# A nanobody against the helical face of a stress-response A/B barrel protein

A loop proline, set between helical stretches, marked the middle of the site on the target, a stress-response A/B barrel domain-containing protein. The binder was a nanobody (VHH). All structures and effects on binding described here were predicted computationally, not measured.

Target sequence: MIRHILLIKFKDSSPASEINKLKGLFESMPEKVEGVQSVEWGINDSPEGKNKDYTHSVLMTFKDEVGRQNYLPHVEHDALKEVFRPLLEDIVVFDYTF

Starting nanobody: QVQLQESGGGLVQPGGSLRLSCAASGFTDKYSIDSWVRQAPGEGREWVSAIPLYDGKTYYADSVKGRFTIARDNVKNTLYLLMDSLKSDDTAVYYCARYLYDPDDPDDDYIWGQGTQVTVSS

Computed backbone of the complex, before any changes:
Amino acid sequence: MIRHILLIKFKDSSPASEINKLKGLFESMPEKVEGVQSVEWGINDSPEGKNKDYTHSVLMTFKDEVGRQNYLPHVEHDALKEVFRPLLEDIVVFDYTF
Amino acid sequence: QVQLQESGGGLVQPGGSLRLSCAASGFTDKYSIDSWVRQAPGEGREWVSAIPLYDGKTYYADSVKGRFTIARDNVKNTLYLLMDSLKSDDTAVYYCARYLYDPDDPDDDYIWGQGTQVTVSS
Repeated sequence: MIRHILLIKFKDSSPASEINKLKGLFESMPEKVEGVQSVEWGINDSPEGKNKDYTHSVLMTFKDEVGRQNYLPHVEHDALKEVFRPLLEDIVVFDYTF
Repeated sequence: QVQLQESGGGLVQPGGSLRLSCAASGFTDKYSIDSWVRQAPGEGREWVSAIPLYDGKTYYADSVKGRFTIARDNVKNTLYLLMDSLKSDDTAVYYCARYLYDPDDPDDDYIWGQGTQVTVSS
């Protein structure tokens, strides 16, 4: 299985309604894209204050490498990125196989 | 700047073979992923095959596994798709694509070629 982790810094100007739309798009991926097993959306609540202004997370799990390769160029992923790009200030992406 | 140009498409009979080429120019690094993606008329894009640079392993969609072979020539910076035992369902425009990390762009994307037509018909 492959873990795909996003740590997200949104622009200060990003509307909450668009961030909620993005959340819905991420959460719909297991139903829309073969090989995406699960998605978890998180908001930082660490009391240590070490999140460096990254406030949101996405934890996506792929079945295998074929699942990830199918997702990356998928039209549903493109549609998600069209909502994501205008909202995004910065992102950290970290993937690993387990 | 990365630029991709496909060639080698054409008309072929069922059971036939074709070799597609994708000439690439520009930067690559160990995080690059080279892919073939196809789109039939009136259909969405279908991922076909990939070869990530970081491990050089080859991956195939179930619909083409055993019939298609992806390969890359690092000296020529050229991606290939060898297509054998072609079926009418393989008729599509074939695109090469490269995922390229850009440290100045936080939402990196694929760079796409312009496509080459493959038509499988009797």

Numbering runs sequentially along each chain and follows no antibody scheme. In the starting model, the target's P73 lay against the binder's framework residues V37, W47 and W112 and against Y110 of CDR3. On one side, CDR2 faced the target's E65, V66, R68 and Q69. On the other, acidic CDR3 residues met the target's K81 and R85. Each variant was compared with the parent sequence, meaning the best design up to that point.

## CDR2 and CDR3 on either side of the proline

The first variant changed P to N at position 52, in CDR2, where the proline only grazed the target's Q69. The mutation was computed to be unfavorable and was dropped. No reliable complex was predicted, so there were no new contacts to inspect. A polar amide may have suited the loop less well than a nonpolar side chain.

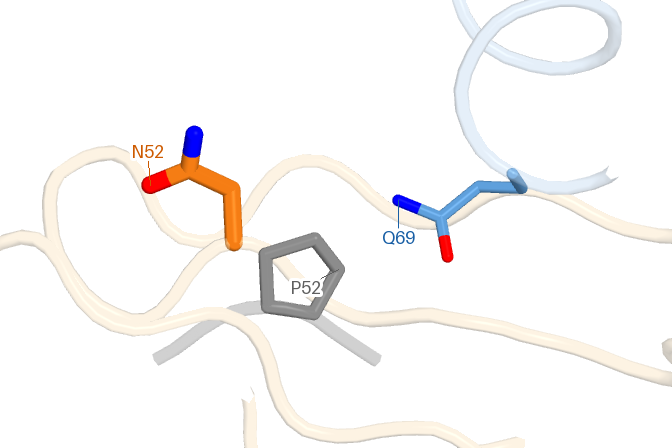
P to N at binder position 52 beside target Q69, with the old side chain in gray, the new one in orange and the target in blue. Only one of the repeated predictions is pictured each time, with dashes for its possible hydrogen bonds; a bond that most other predictions lack is treated as absent in the text.

In CDR3, Y to L at position 110 replaced a ring that rested on the target's L72 and P73. The computed effect was unfavorable, and the parent sequence stood. The binding pose became uncertain. Aromatic rings stack well on proline, and leucine probably could not supply the same broad, flat surface.

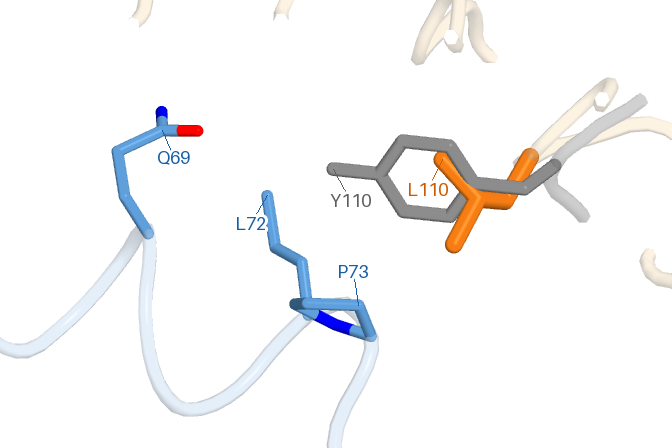
Y to L at binder position 110, with target Q69, L72 and P73.

One variant combined Y to L at position 54, Y to R at position 59, P to I at position 106 and D to Y at position 107. Y54 had hydrogen-bonded to target R68, and Y59 had covered target E65 and V66. P106 had brushed target L88, D90 and I91, while D107 had formed a salt bridge with target R85. Together the mutations were computed to be unfavorable, and the set was discarded. The binder could not be placed reliably, and no single mutation could be blamed.

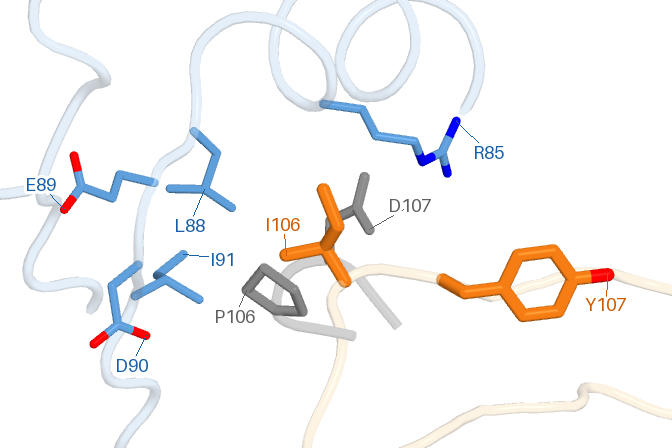
P to I at binder position 106 and D to Y at position 107, with target R85 and L88 through I91.

CDR1 received S to L at position 35, where the serine made marginal contact with target Q69. This was computed to be unfavorable and was not kept. With no dependable model of the complex, crowding by the larger leucine was only a plausible explanation.

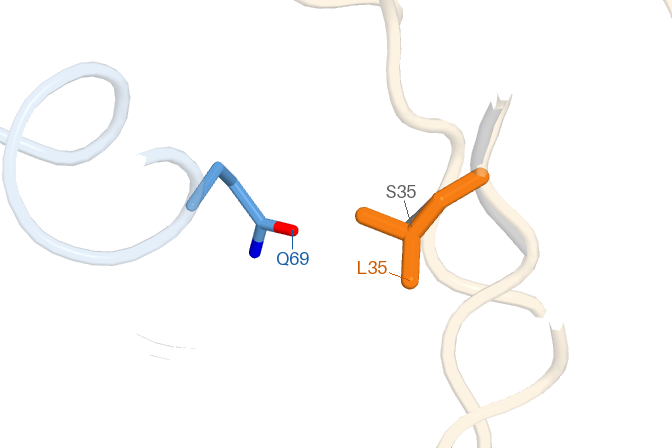
S to L at binder position 35 near target Q69, with the variant laid onto the earlier design's pose.

## The charged patch and the interface tyrosines

The binder's D109 formed salt bridges with the target's K81 and R85, but also sat close to the like-charged target D78. Reversing its charge, D to R at position 109, was computed to be unfavorable, so the aspartate stayed. The prediction gave no trustworthy pose. Losing the salt bridges and setting a cation beside basic residues probably outweighed any attraction to D78.

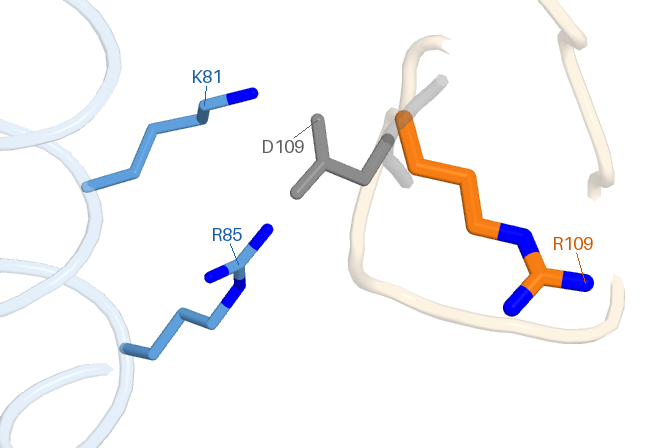
D to R at binder position 109, with target K81 and R85.

Another variant carried A to M at position 50, Y to S at position 54, Y to I at position 59 and Y to I at position 110. On the target, A50 had touched Q69, Y54 had bonded to R68, Y59 had lain over E65 and V66, and Y110 had met L72 and P73. The combination was computed to be unfavorable and was set aside. Its placement was unresolved. Removing so much aromatic surface may have mattered, but the individual effects could not be separated.

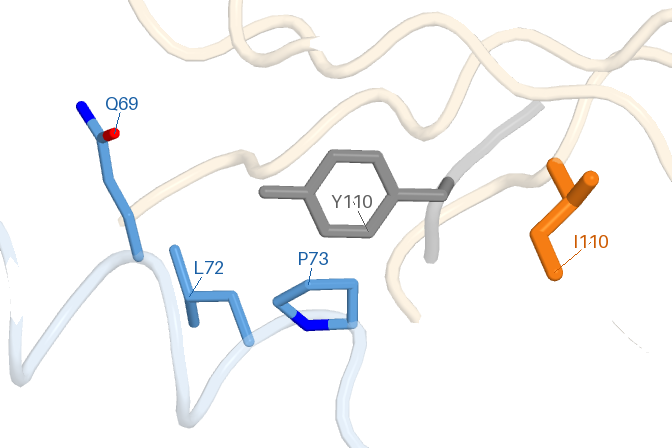
Y to I at binder position 110, with target Q69, L72 and P73.

D to N at position 109 neutralized the partner of target K81 and R85 while nearly preserving its shape. The computed outcome was unfavorable, and D109 was retained. No convincing complex emerged. Because asparagine is so close to aspartate in size, the result suggested that the negative charge itself mattered.

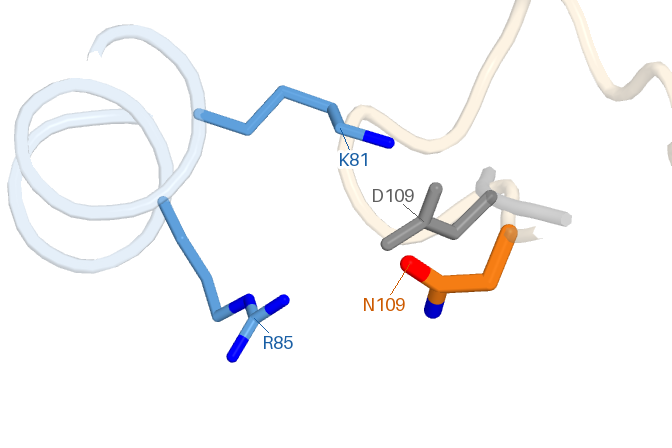
D to N at binder position 109, with target K81 and R85.

Y to W at position 59 enlarged the ring that lay across the target's E65 and V66. Tryptophan was computed to be unfavorable and was not adopted. The pose was too uncertain to show why, though the wider indole may have fitted poorly against the helix.

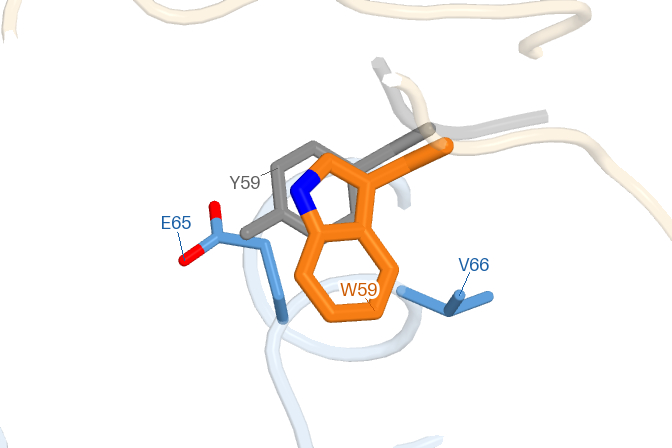
Y to W at binder position 59, with target E65 and V66.

## The target surface from E65 to P73

The binder's Y54 hydrogen-bonded to target R68, and Y to M at position 54 exchanged it for a flexible, nonpolar side chain. The mutation was computed to be roughly neutral, which left the parent sequence in place. M54 made no lasting contact with the target, so the bond to R68 apparently contributed little.

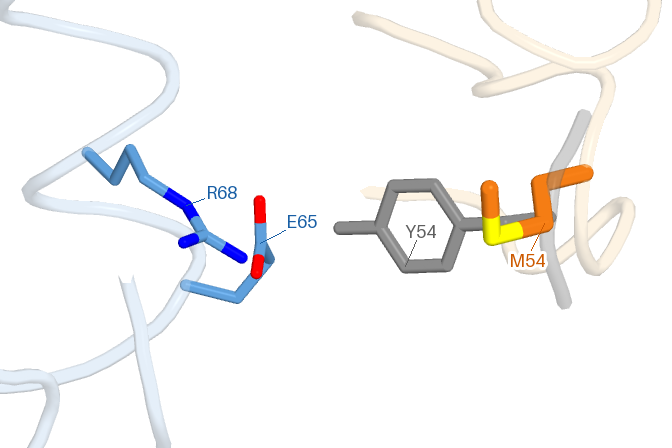
Y to M at binder position 54, with target E65 and R68.

A to H at position 50 put a ring where a methyl group had rested against target Q69. It was computed to be unfavorable and went no further. The model could not settle on a binding mode. Histidine was probably too large for the space between this part of the binder and the helix.

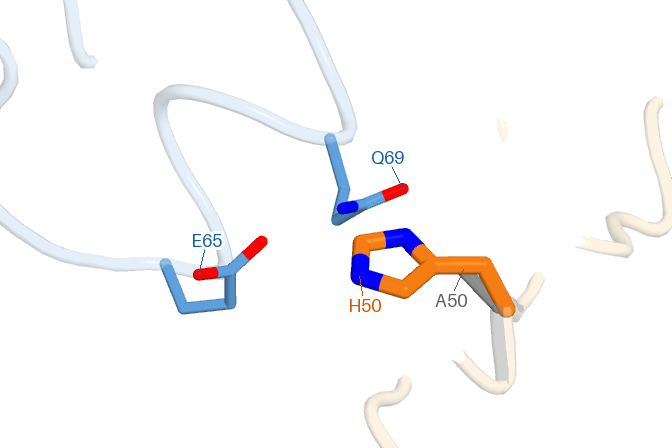
A to H at binder position 50 near target E65 and Q69, with the variant laid onto the earlier design's pose.

With Y to E at position 54, an acid replaced the tyrosine that bonded to target R68. The computed effect was unfavorable, and the mutation was dropped. There was no reliable pose to support a salt bridge with R68. Since methionine had been tolerated, the charge was the likelier problem, perhaps through repulsion from target E65.

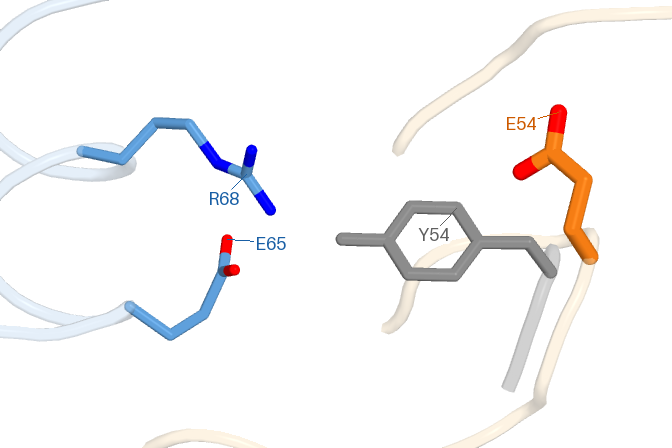
Y to E at binder position 54, with target E65 and R68.

Y to R at position 110 swapped the ring on target L72 and P73 for a long, basic side chain. Arginine was computed to be unfavorable, and Y110 remained. The arrangement of the complex was doubtful. Alongside the leucine result, this pointed to a preference for an aromatic ring, and the positive charge may also have been unwelcome near target K81.

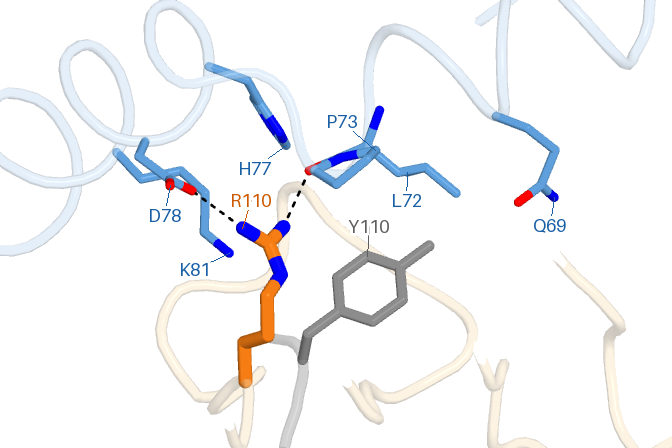
Y to R at binder position 110, with target Q69, L72, P73, H77, D78 and K81.

A to S at position 50 added a hydroxyl to the small side chain touching target Q69. The mutation was computed to be favorable, and this variant became the parent sequence. S50 stayed against Q69 and now hydrogen-bonded to it. The binder's Y54 also gained a hydrogen bond to Q69 and its Y59 came to rest on that glutamine, although its D55 moved near the like-charged target E65. Serine seemed to offer the amide a polar partner without the bulk of histidine.

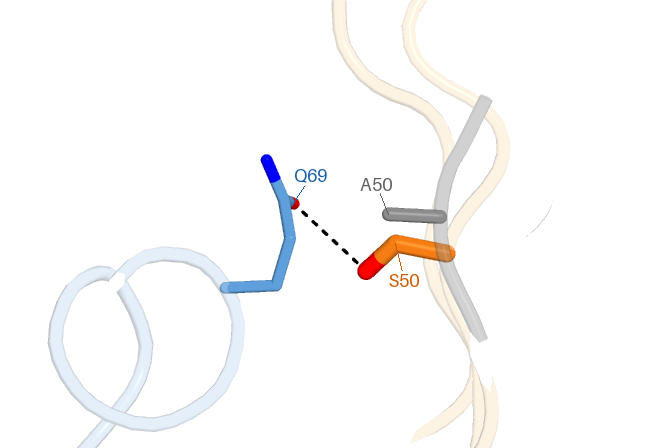
A to S at binder position 50, with target Q69.

## Charges on the flanks of the site

In the S50 background, D to M at position 109 put a nonpolar chain in place of the carboxylate that bridged target K81 and R85 near target D78. This was computed to be strongly unfavorable and was rejected. No credible pose remained. Basic, neutral polar and hydrophobic replacements had now all fallen short, which implied that the salt bridges were worth more than relief from D78.

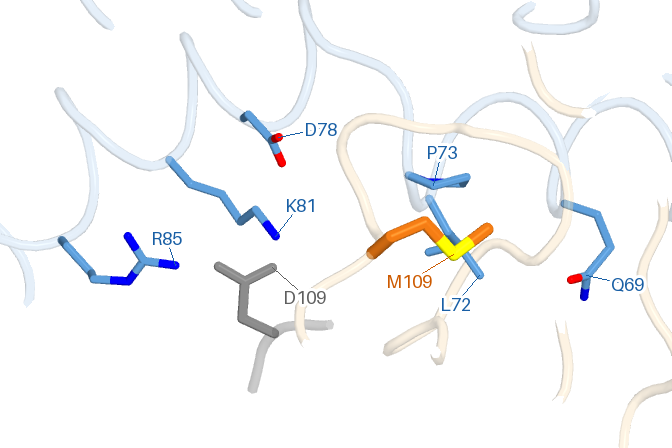
D to M at binder position 109, laid onto the earlier design's pose, with target residues including D78, K81 and R85.

In the parent sequence, Y54 now hydrogen-bonded to the target's E65 and Q69. Removing its hydroxyl, by Y to F at position 54, was computed to be unfavorable, and the mutation was not carried forward. F54 had no persistent target contact, and the binder's D55 no longer lay near E65. The ring had probably lost its polar contacts without gaining any packing in return. The neutral methionine result came from the earlier background, where Y54 lacked these particular bonds.

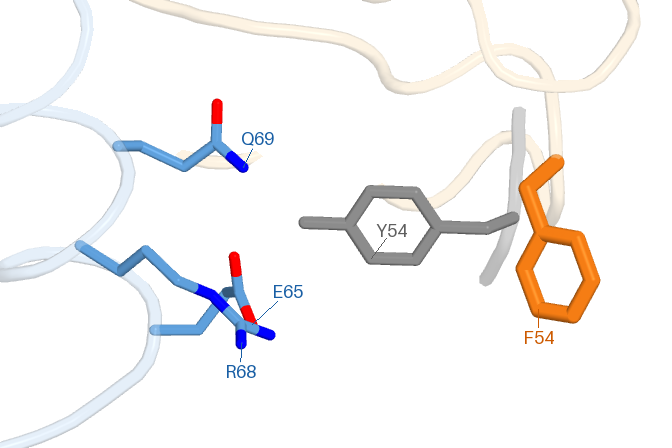
Y to F at binder position 54, with target E65, R68 and Q69.

Y to R at position 54 replaced the same partner of target E65 and Q69 with a cation. The computed effect was favorable, and R54 joined S50 in the parent sequence. The contacts did not readily explain this, since the hydrogen bonds disappeared and R54 sat near the like-charged target R68. The binder's D55 was no longer close to E65, but that had also been true with phenylalanine. A longer-range attraction to E65 was one possibility, consistent with glutamate's opposite effect.

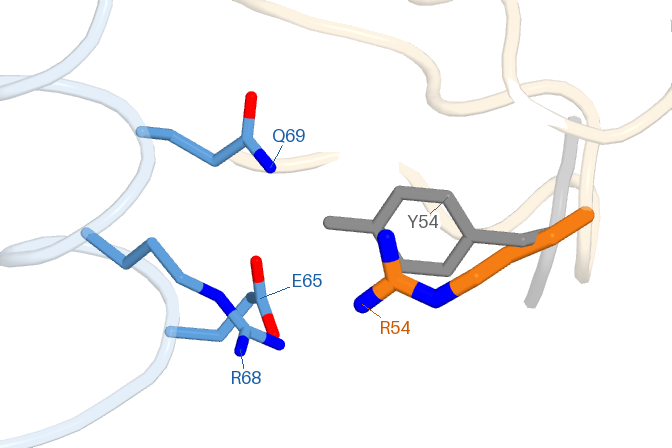
Y to R at binder position 54, with target E65, R68 and Q69.

## The loops at the rim of the interface

D to G at position 108 removed a CDR3 side chain that only skimmed target R85. Glycine was computed to be favorable and was carried forward. G108 still made only slight contact with R85, and the binder's Y59 lost its packing against target Q69, so the contacts offered no clear reason. Glycine may have eased the backbone turn between the binder's D107 and D109, or reduced repulsion within this very acidic loop.

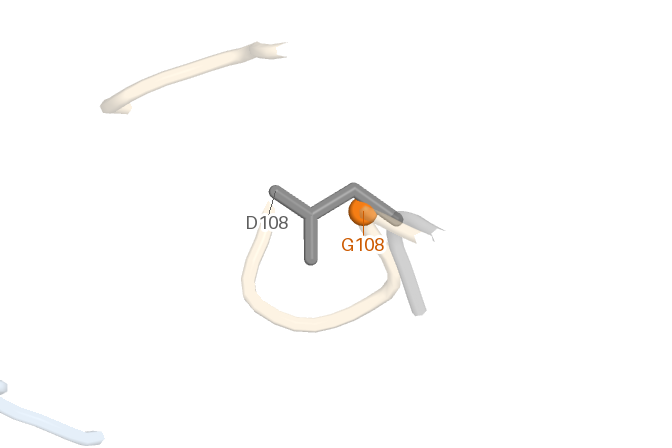
D to G at binder position 108, with no target residue close enough to be drawn.

A variant spanning all the CDRs combined K to E at position 30, I to P at position 33, L to W at position 53 and D to S at position 102. Of the old residues, only I33 reached the target, lightly touching Q69 and L72. The set was computed to be strongly unfavorable and was discarded. None of the new residues held a target contact. The binder's R54 gained a salt bridge to target E65 while lying near R68, and its Y99 settled on target L72. However, binder R45 lost its contact with target V75 and a hydrogen bond to the P73 backbone, and binder D107 stopped packing against target R85. Altered loop shapes may have shifted the whole binder, though no mutation was tested alone.

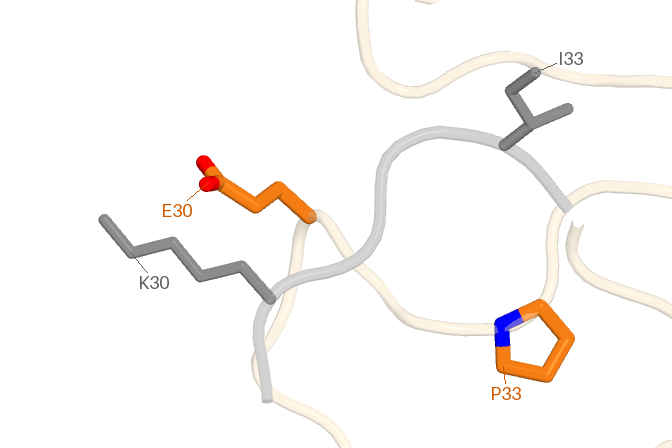
I to P at binder position 33 and K to E at position 30, with the old binder laid onto the new pose and no target residue close enough to be drawn.

P to L at position 52 was made together with P to A at position 103, D to S at position 104 and P to I at position 106. P52 had grazed target E65 and Q69, P106 had grazed target L88 and I91, and the others had no stable contact. This combination was computed to be favorable and became the parent sequence. I106 packed against L88, L52 kept the light contacts of the proline, and A103 and S104 stayed clear of the target. Binder R45 lost its hydrogen bond to the target's P73 backbone, and binder D107 lost its packing on target R85 but kept the salt bridge. The hydrophobic contact with L88 may have helped, but I106 was never isolated and had also appeared in an unfavorable combination.

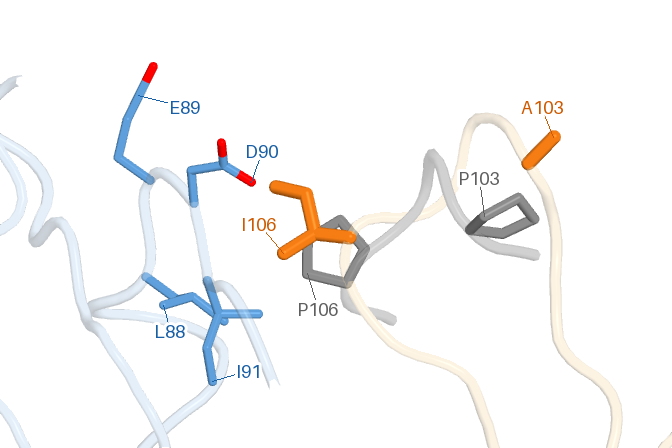
P to I at binder position 106 and P to A at position 103, with target L88, E89, D90 and I91.

## The whole interface

That last variant was the best overall. It was computed to be far more favorable than the starting nanobody, and its interface was predicted with confidence. It carried S50, L52 and R54 in CDR2, and A103, S104, I106 and G108 in CDR3.

Final nanobody: QVQLQESGGGLVQPGGSLRLSCAASGFTDKYSIDSWVRQAPGEGREWVSSILLRDGKTYYADSVKGRFTIARDNVKNTLYLLMDSLKSDDTAVYYCARYLYDASDIDGDYIWGQGTQVTVSS

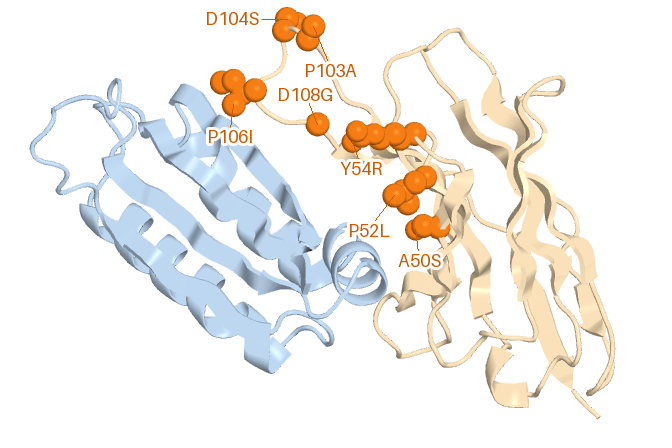
The whole final complex, with the target in pale blue, the binder in pale orange and the side chains that differ from the start as orange spheres.

The predictions favored a binder that surrounded the target's P73 with hydrophobic, mostly aromatic side chains: V37, W47, Y110 and W112. Of these only Y110 was varied, and neither leucine nor arginine could stand in for it. Along the target helix bearing E65, V66 and Q69, they favored a small hydrogen-bonding residue at binder position 50 and tyrosine over tryptophan at position 59. Arginine fared best at binder position 54, although it had no steady contact in the final model.

On the other flank, the predictions favored complementary charges. Binder D109 paired with target K81 and R85, binder D107 with R85, and the unvaried binder R45 with target D78. Glycine suited binder position 108, whose backbone hydrogen-bonded to R85 in the final model. A hydrophobic residue at position 106 reached target L88, with less certain benefit.

The changes to avoid, on these predictions, were removing the negative charge at binder position 109, giving up the ring at 110, adding bulk at 35 or 50, and placing asparagine at 52 or glutamate or phenylalanine at 54. Loop residues with little or no target contact also called for care, because mutations among them moved the computed binding in both directions.